An antibody Fv against ribosomal protein uS19

The starting design is an antibody Fv that sits on small ribosomal subunit protein uS19 of Brachyspira hyodysenteriae, holding it mainly with the VH loops. Every structure and outcome described here is computed, and none rests on a binding measurement.

Target sequence: MSRSIKKGPFVDKNLFKKIQAGDNKHQIKTYSRASTIIPEMIGFTINVHNGKTFVAVYIQENMIGHKLGEFAPTRKFISHAGAAKVGKK

Starting design: VH: QVQLVQSGAEVKKPGSSVKVSCKASGGTFPYASFSWVRQAPGQGLEYLGYIGDLYGLARYNQKFKGRVTITADKSTSTAYMELSSLRSEDTAVYYCARSIDDVATQESSDYWGQGTMVTVSS VL: DVVMTQSPLSLPVTLGQPASISCRSSQSFDGGNGGNALYWFQQRPGQSPRRLIYKLSTLDSGVPDRFSGSGSGTDFTLKISRVEAEDVGVYYCMQDYKWPRTFGQGTKLEIK

Predicted complex (target, then binder):
Amino acid sequence: MSRSIKKGPFVDKNLFKKIQAGDNKHQIKTYSRASTIIPEMIGFTINVHNGKTFVAVYIQENMIGHKLGEFAPTRKFISHAGAAKVGKK
Amino acid sequence: QVQLVQSGAEVKKPGSSVKVSCKASGGTFPYASFSWVRQAPGQGLEYLGYIGDLYGLARYNQKFKGRVTITADKSTSTAYMELSSLRSEDTAVYYCARSIDDVATQESSDYWGQGTMVTVSS
Amino acid sequence: DVVMTQSPLSLPVTLGQPASISCRSSQSFDGGNGGNALYWFQQRPGQSPRRLIYKLSTLDSGVPDRFSGSGSGTDFTLKISRVEAEDVGVYYCMQDYKWPRTFGQGTKLEIK
């Protein structure tokens, strides 16, 4: 089956169970930075661990196919256009 | 290139249910979904919910929770939207839309069905 | 729910002139990982909606570069640099910032 057309993306089992339950009232936390963002996650807030703290990630359609860890950087120093507050994220 | 063909128009009585189908060409994709949007005559767009291709999990606009069910059949690439306990204000054109994301190119493709008119009258 | 308010609701434009459509959200799209959760759709007379712009400012394939999207916080804008006859229709913004997705009420663009 996986050889025929497409392989499914990686999603951590525990994270998937939380998404499958559909409970947006509870805080969804995960350490699975390698999990791929899939359409079924759209509209959830997933708190992704960055090595020190959980970073809230609002799942939008434009994030599909990216890994959760891309939105929860592991470095305290973040070099982006607004570098006035280094390490704040 | 992807074509979405919806089932035909329906006339329904209040209190009944309607099930609209949406068949897509191109098969299933891990980064694809079907969405349902409706438009009452002369009105704007209202989002009902979606269903993902790979795992078949649906999520609904809470305004319609309890009355709307979205399902899909992977073998036929067909999504369904069922709306129960129909009222006159449910009279609308019901659209399906398909989003397909290409992770390698970071492009997103968006396709819409022709719409299905559902008229609820006594 | 996030309410999207468009202005103007009716926009008559002379061919070849610019047009601008505003969309304002009831909640700011701020936050640590908020984003480009703003989309624009076009519905030509008698047709299904068509997505024009996703991720705030990214044009869909086949959409002419005279269309552009911009904005931040609560204020978002769709611009058409030079209106053509084929641009007649109703334009909707949509937010994907907070579930459920919601649309603005629409802006009807007409040629004078």

Numbering runs sequentially along each chain and follows no antibody scheme. In CDR-H2, VH Y55 and L57 lie against target F16 and E40, while VH Y50 and R59 hydrogen-bond to the target backbone from P39 to G43. VH Y31 and L54 meet target P9. Target E61 takes a hydrogen bond from VH S99 and a salt bridge from VL R101. Each round makes a substitution in the parent, the best design so far, and is judged against it.

Q: VH D101, in CDR-H3, touches target I64 and lies near the like charge of target E61. What does D101L do?

A: It is predicted to be tolerated, with no clear change, and the parent stays. Leucine keeps the contact with target I64. Removing the negative charge is apparently not enough to help.

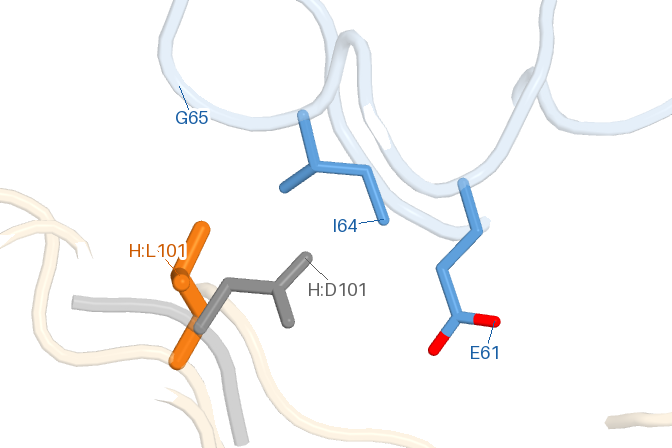
VH D101L near target E61, I64 and G65, with the old side chain gray, the new one orange and target residues blue. In every panel, a dashed line is a polar contact in that particular model; only those that persist from model to model count as bonds in the text.

Q: VH Y55, in CDR-H2, rests against target F16, I38 and E40, and its backbone hydrogen-bonds to that glutamate. How does Y55N fare?

A: The result is a large predicted loss. The Fv can no longer be placed reliably on the target. A small polar amide is probably a poor cover for this largely hydrophobic patch.

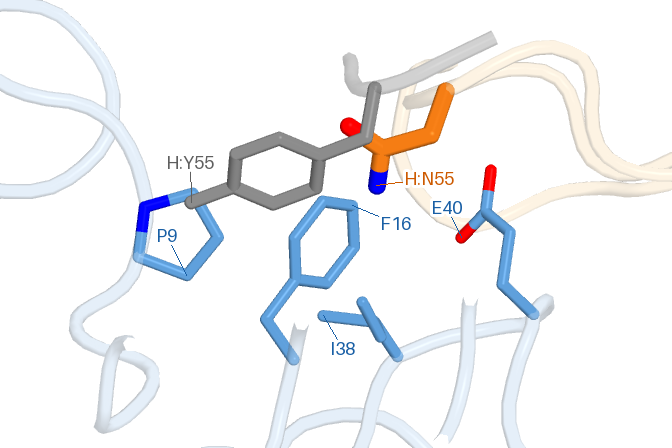
VH Y55N with target P9, F16, I38 and E40.

Q: In the same loop, VH L57 touches target F16, Q20 and E40. What follows from L57K?

A: It is expected to reduce affinity. No dependable model of the complex emerges, so the lysine's contacts are unknown. Although target E40 offers an opposite charge, hydrophobic contact with target F16 may matter more.

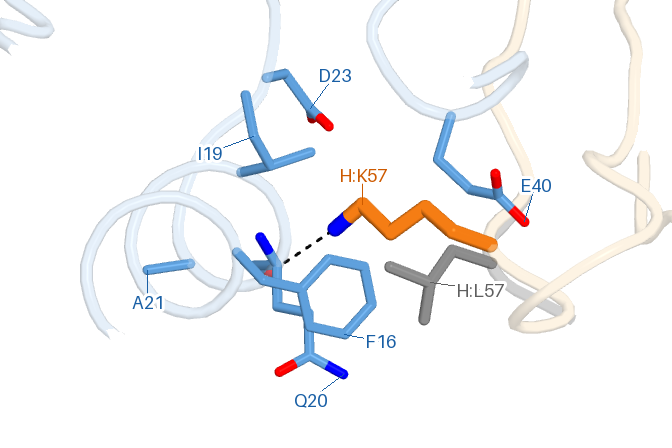
VH L57K with target F16, I19, Q20 and E40.

Q: The parent still has VH D101 against target I64 and close to target E61. What happens with D101H?

A: This is a predicted gain, and the variant becomes the parent. Histidine touches target N62 and I64 and hydrogen-bonds to the backbone of the latter, while VH Q106 now reaches target H66. Since leucine also removed the charge, the benefit probably comes from a ring that can both pack and hydrogen-bond.

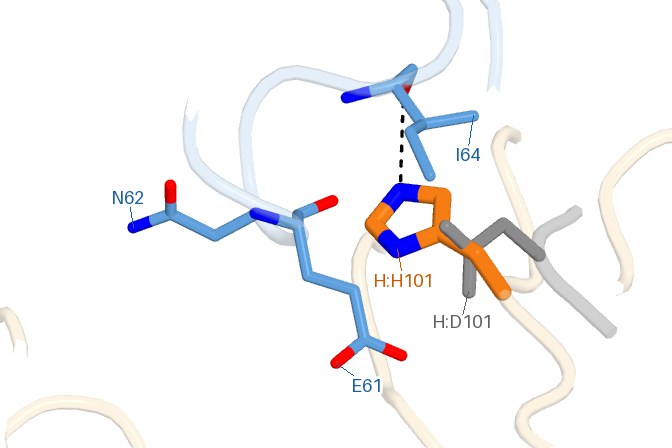
VH D101H with target E61, N62 and I64.

Q: VL N33, in CDR-L1, touches target M63 and makes a backbone hydrogen bond to target Q60. What is the effect of N33F?

A: Predicted binding is essentially unchanged, so the parent is kept. The ring lies against target M63 and F71, but the bond to target Q60 goes. Hydrogen bonds appear from the VH L54 backbone to target E40 and from VL D96 to the backbone of target E61. These changes may simply offset one another.

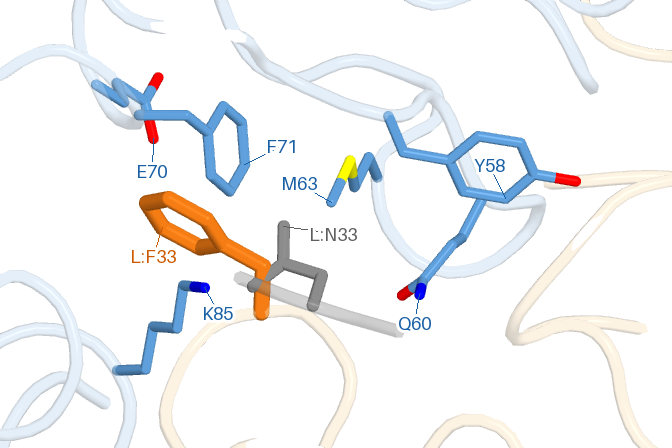
VL N33F with target Q60, M63 and F71.

Q: VH D53, in CDR-H2, only grazes target E40. What does D53Y bring?

A: The variant is a poorer predicted binder. Tyrosine makes equally little contact with target E40, so the contacts do not explain the result. One possibility is that aspartate helps shape the loop.

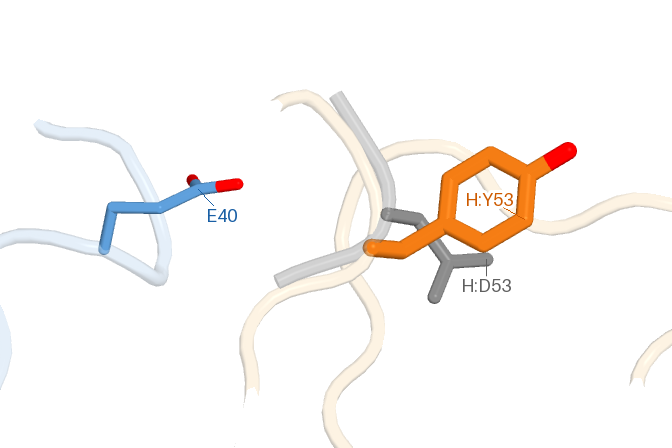
VH D53Y with target E40.

Q: VH R59, in CDR-H2, hydrogen-bonds to the backbone of target G43 and leans on target F44. How does the charge reversal R59D turn out?

A: It is predicted to be damaging. Aspartate forms a salt bridge with target K25, but the Fv shifts. The arginine's contacts disappear, as do the hydrogen bonds from VH H101 to target I64 and from VL N33 to target Q60. The new ion pair seems too little to repay that disruption.

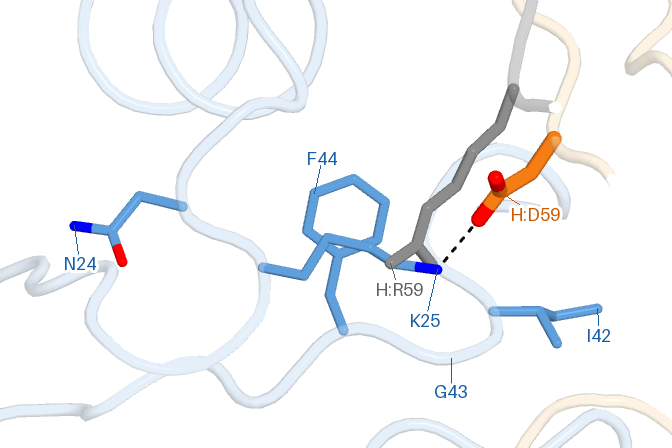
VH R59D with target K25, G43 and F44.

Q: VL L56, in CDR-L2, has no consistent contact with the target. What comes of L56G?

A: It is expected to enhance affinity and joins VH D101H in the parent. Glycine has no regular target partner either. Elsewhere, the VH L54 backbone bonds to target E40 and VL W99 meets target Y58, while VL N33 loses its bond to target Q60. The effect looks indirect, perhaps because a smaller, more flexible residue lets the loops settle differently.

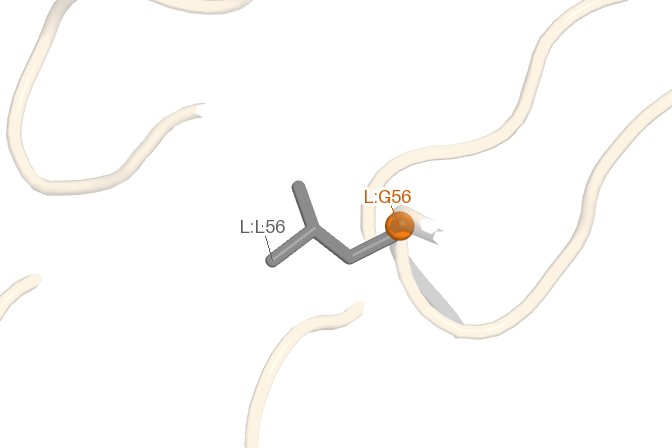
VL L56G, with the old binder laid onto the new pose and no target residue near enough to draw.

Q: VH Y31, in CDR-H1, now spans target P9 and I64. What does Y31H do?

A: It is predicted to be severely damaging. Histidine keeps target I64 but loses P9. VH Y50 and L54 give up hydrogen bonds to target P39 and E40, respectively, and VH R59 no longer packs against target G43, although the VL D96 backbone gains a bond to target Y58. The larger tyrosine ring may help seat neighbouring CDR-H2.

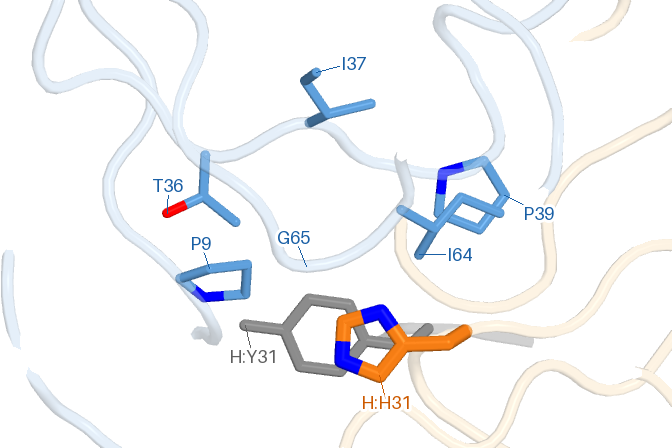
VH Y31H with target P9, T36, P39 and I64.

Q: What if the same tyrosine between target P9 and I64 is replaced by an acid, in VH Y31D?

A: The predicted loss is again large. Aspartate touches only target I64, and the VH L54 backbone bond to target E40 is gone. Both replacements lose target P9, which suggests that this site needs a side chain large and hydrophobic enough to bridge the two nonpolar residues.

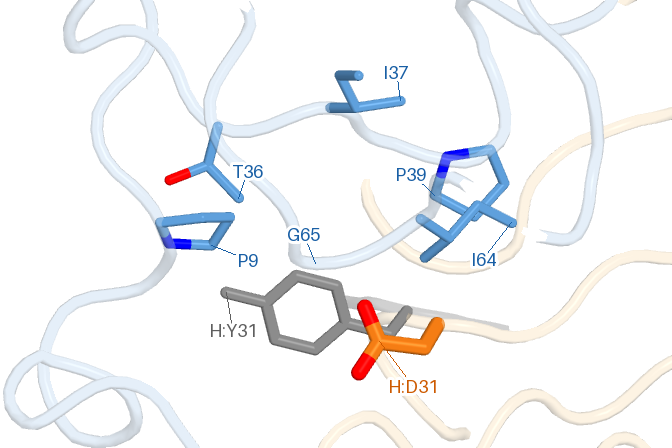
VH Y31D with target P9, T36, P39 and I64.

Q: VH Y55 still covers target F16, I38 and E40. How does Y55V compare?

A: This variant is a much poorer predicted binder. Valine retains target F16 and E40, including the backbone hydrogen bond, but loses target I38. It is hydrophobic, yet probably too short to span the patch.

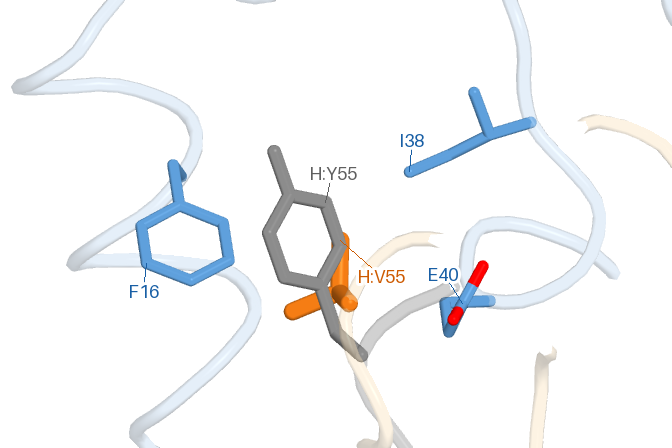
VH Y55V with target F16, I38 and E40.

Q: And what of VH Y55L, which puts leucine where tyrosine meets target F16, I38 and E40?

A: It gives a predicted loss, though a smaller one than valine or asparagine. Leucine reaches the same target residues as tyrosine and keeps the backbone bond. The series suggests that hydrophobic reach matters and that a broad aromatic ring fits best.

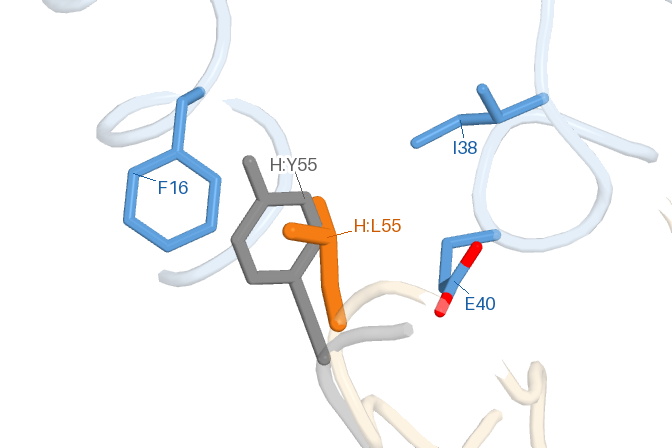
VH Y55L with target F16, I38 and E40.

Q: VH L54, in CDR-H2, touches target P9 and I38, with its backbone bonded to target E40. What follows from L54F?

A: Affinity is expected to fall. Phenylalanine keeps the same partners, so the contacts offer no explanation. The rigid, bulkier ring may fit the space less well than leucine.

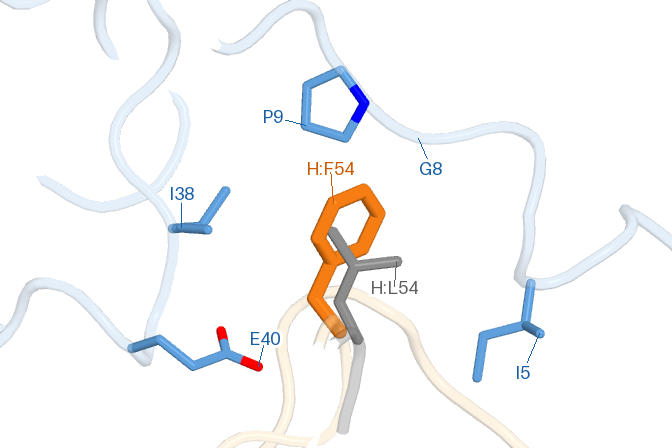
VH L54F with target P9, I38 and E40.

Q: VL R101, in CDR-L3, forms a salt bridge with target E61. What happens with R101I?

A: This round brings a predicted loss. Isoleucine finds no lasting target contact, and VL W99 loses its contact with target Y58, although VH R59 gains a bond to the backbone of target I42. Leaving target E61 without this positive partner is the likely cost.

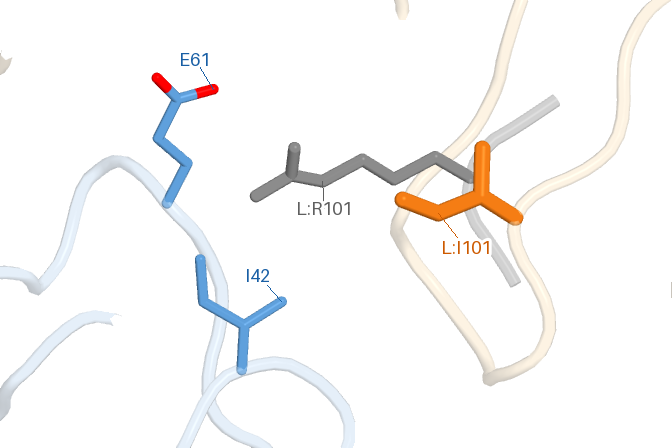
VL R101I with target I42 and E61.

Q: VL A37, in CDR-L1, sits against target Q60. What is the effect of A37G?

A: It is predicted to be advantageous and is carried forward. Glycine only brushes target Q60, which does not itself explain the result. Removing the methyl group may give the glutamine room to reach nearby VL backbone groups.

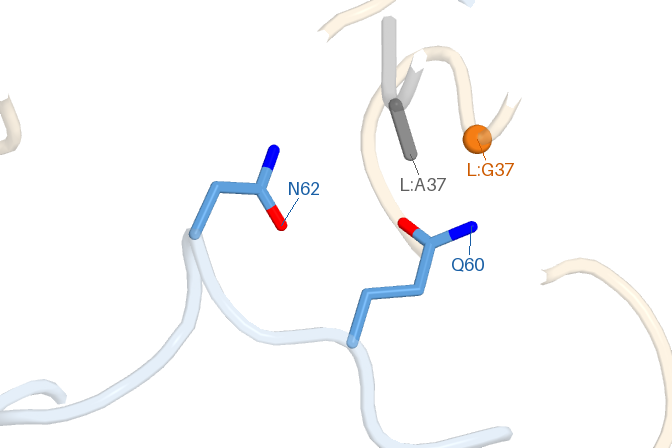
VL A37G with target Q60 and N62.

The best design overall combines VH D101H, VL L56G and VL A37G. It is a far better predicted binder than the starting design, and its interface is modelled with confidence.

Final design: VH: QVQLVQSGAEVKKPGSSVKVSCKASGGTFPYASFSWVRQAPGQGLEYLGYIGDLYGLARYNQKFKGRVTITADKSTSTAYMELSSLRSEDTAVYYCARSIHDVATQESSDYWGQGTMVTVSS VL: DVVMTQSPLSLPVTLGQPASISCRSSQSFDGGNGGNGLYWFQQRPGQSPRRLIYKGSTLDSGVPDRFSGSGSGTDFTLKISRVEAEDVGVYYCMQDYKWPRTFGQGTKLEIK

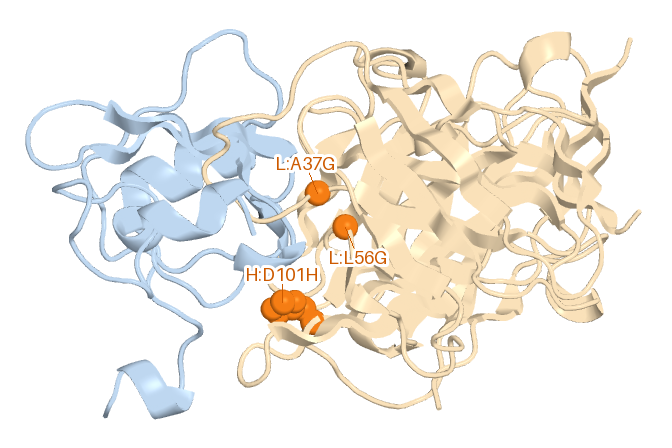
The whole final complex, with the target pale blue, the binder pale orange and side chains that differ from the start shown as orange spheres.

Over target P9, F16, I38 and I64, the predictions favor well-fitted hydrophobic side chains: tyrosines at VH 31 and 55, and leucines at VH 54 and 57. They also favor side chains that bond to exposed target backbone, namely arginine at VH 59 and histidine at VH 101. VH Y50 makes such bonds too, but is untested by substitution.

Around target Q60 and E61, the predictions favor room and polar partners. In the final model, the backbones of VL G35 and D96 bond to target Q60, and VH S99 and S108 bond to target E61. Arginine is preferred to isoleucine at VL 101, although its salt bridge is not among the final contacts. Glycine is favored at VL 37 and 56, probably for indirect reasons.

The changes to avoid, by these predictions, are smaller residues at VH 31 or 55, aromatic bulk at VH 53 or 54, lysine at VH 57, and replacing the arginine at VH 59 with aspartate or the one at VL 101 with isoleucine.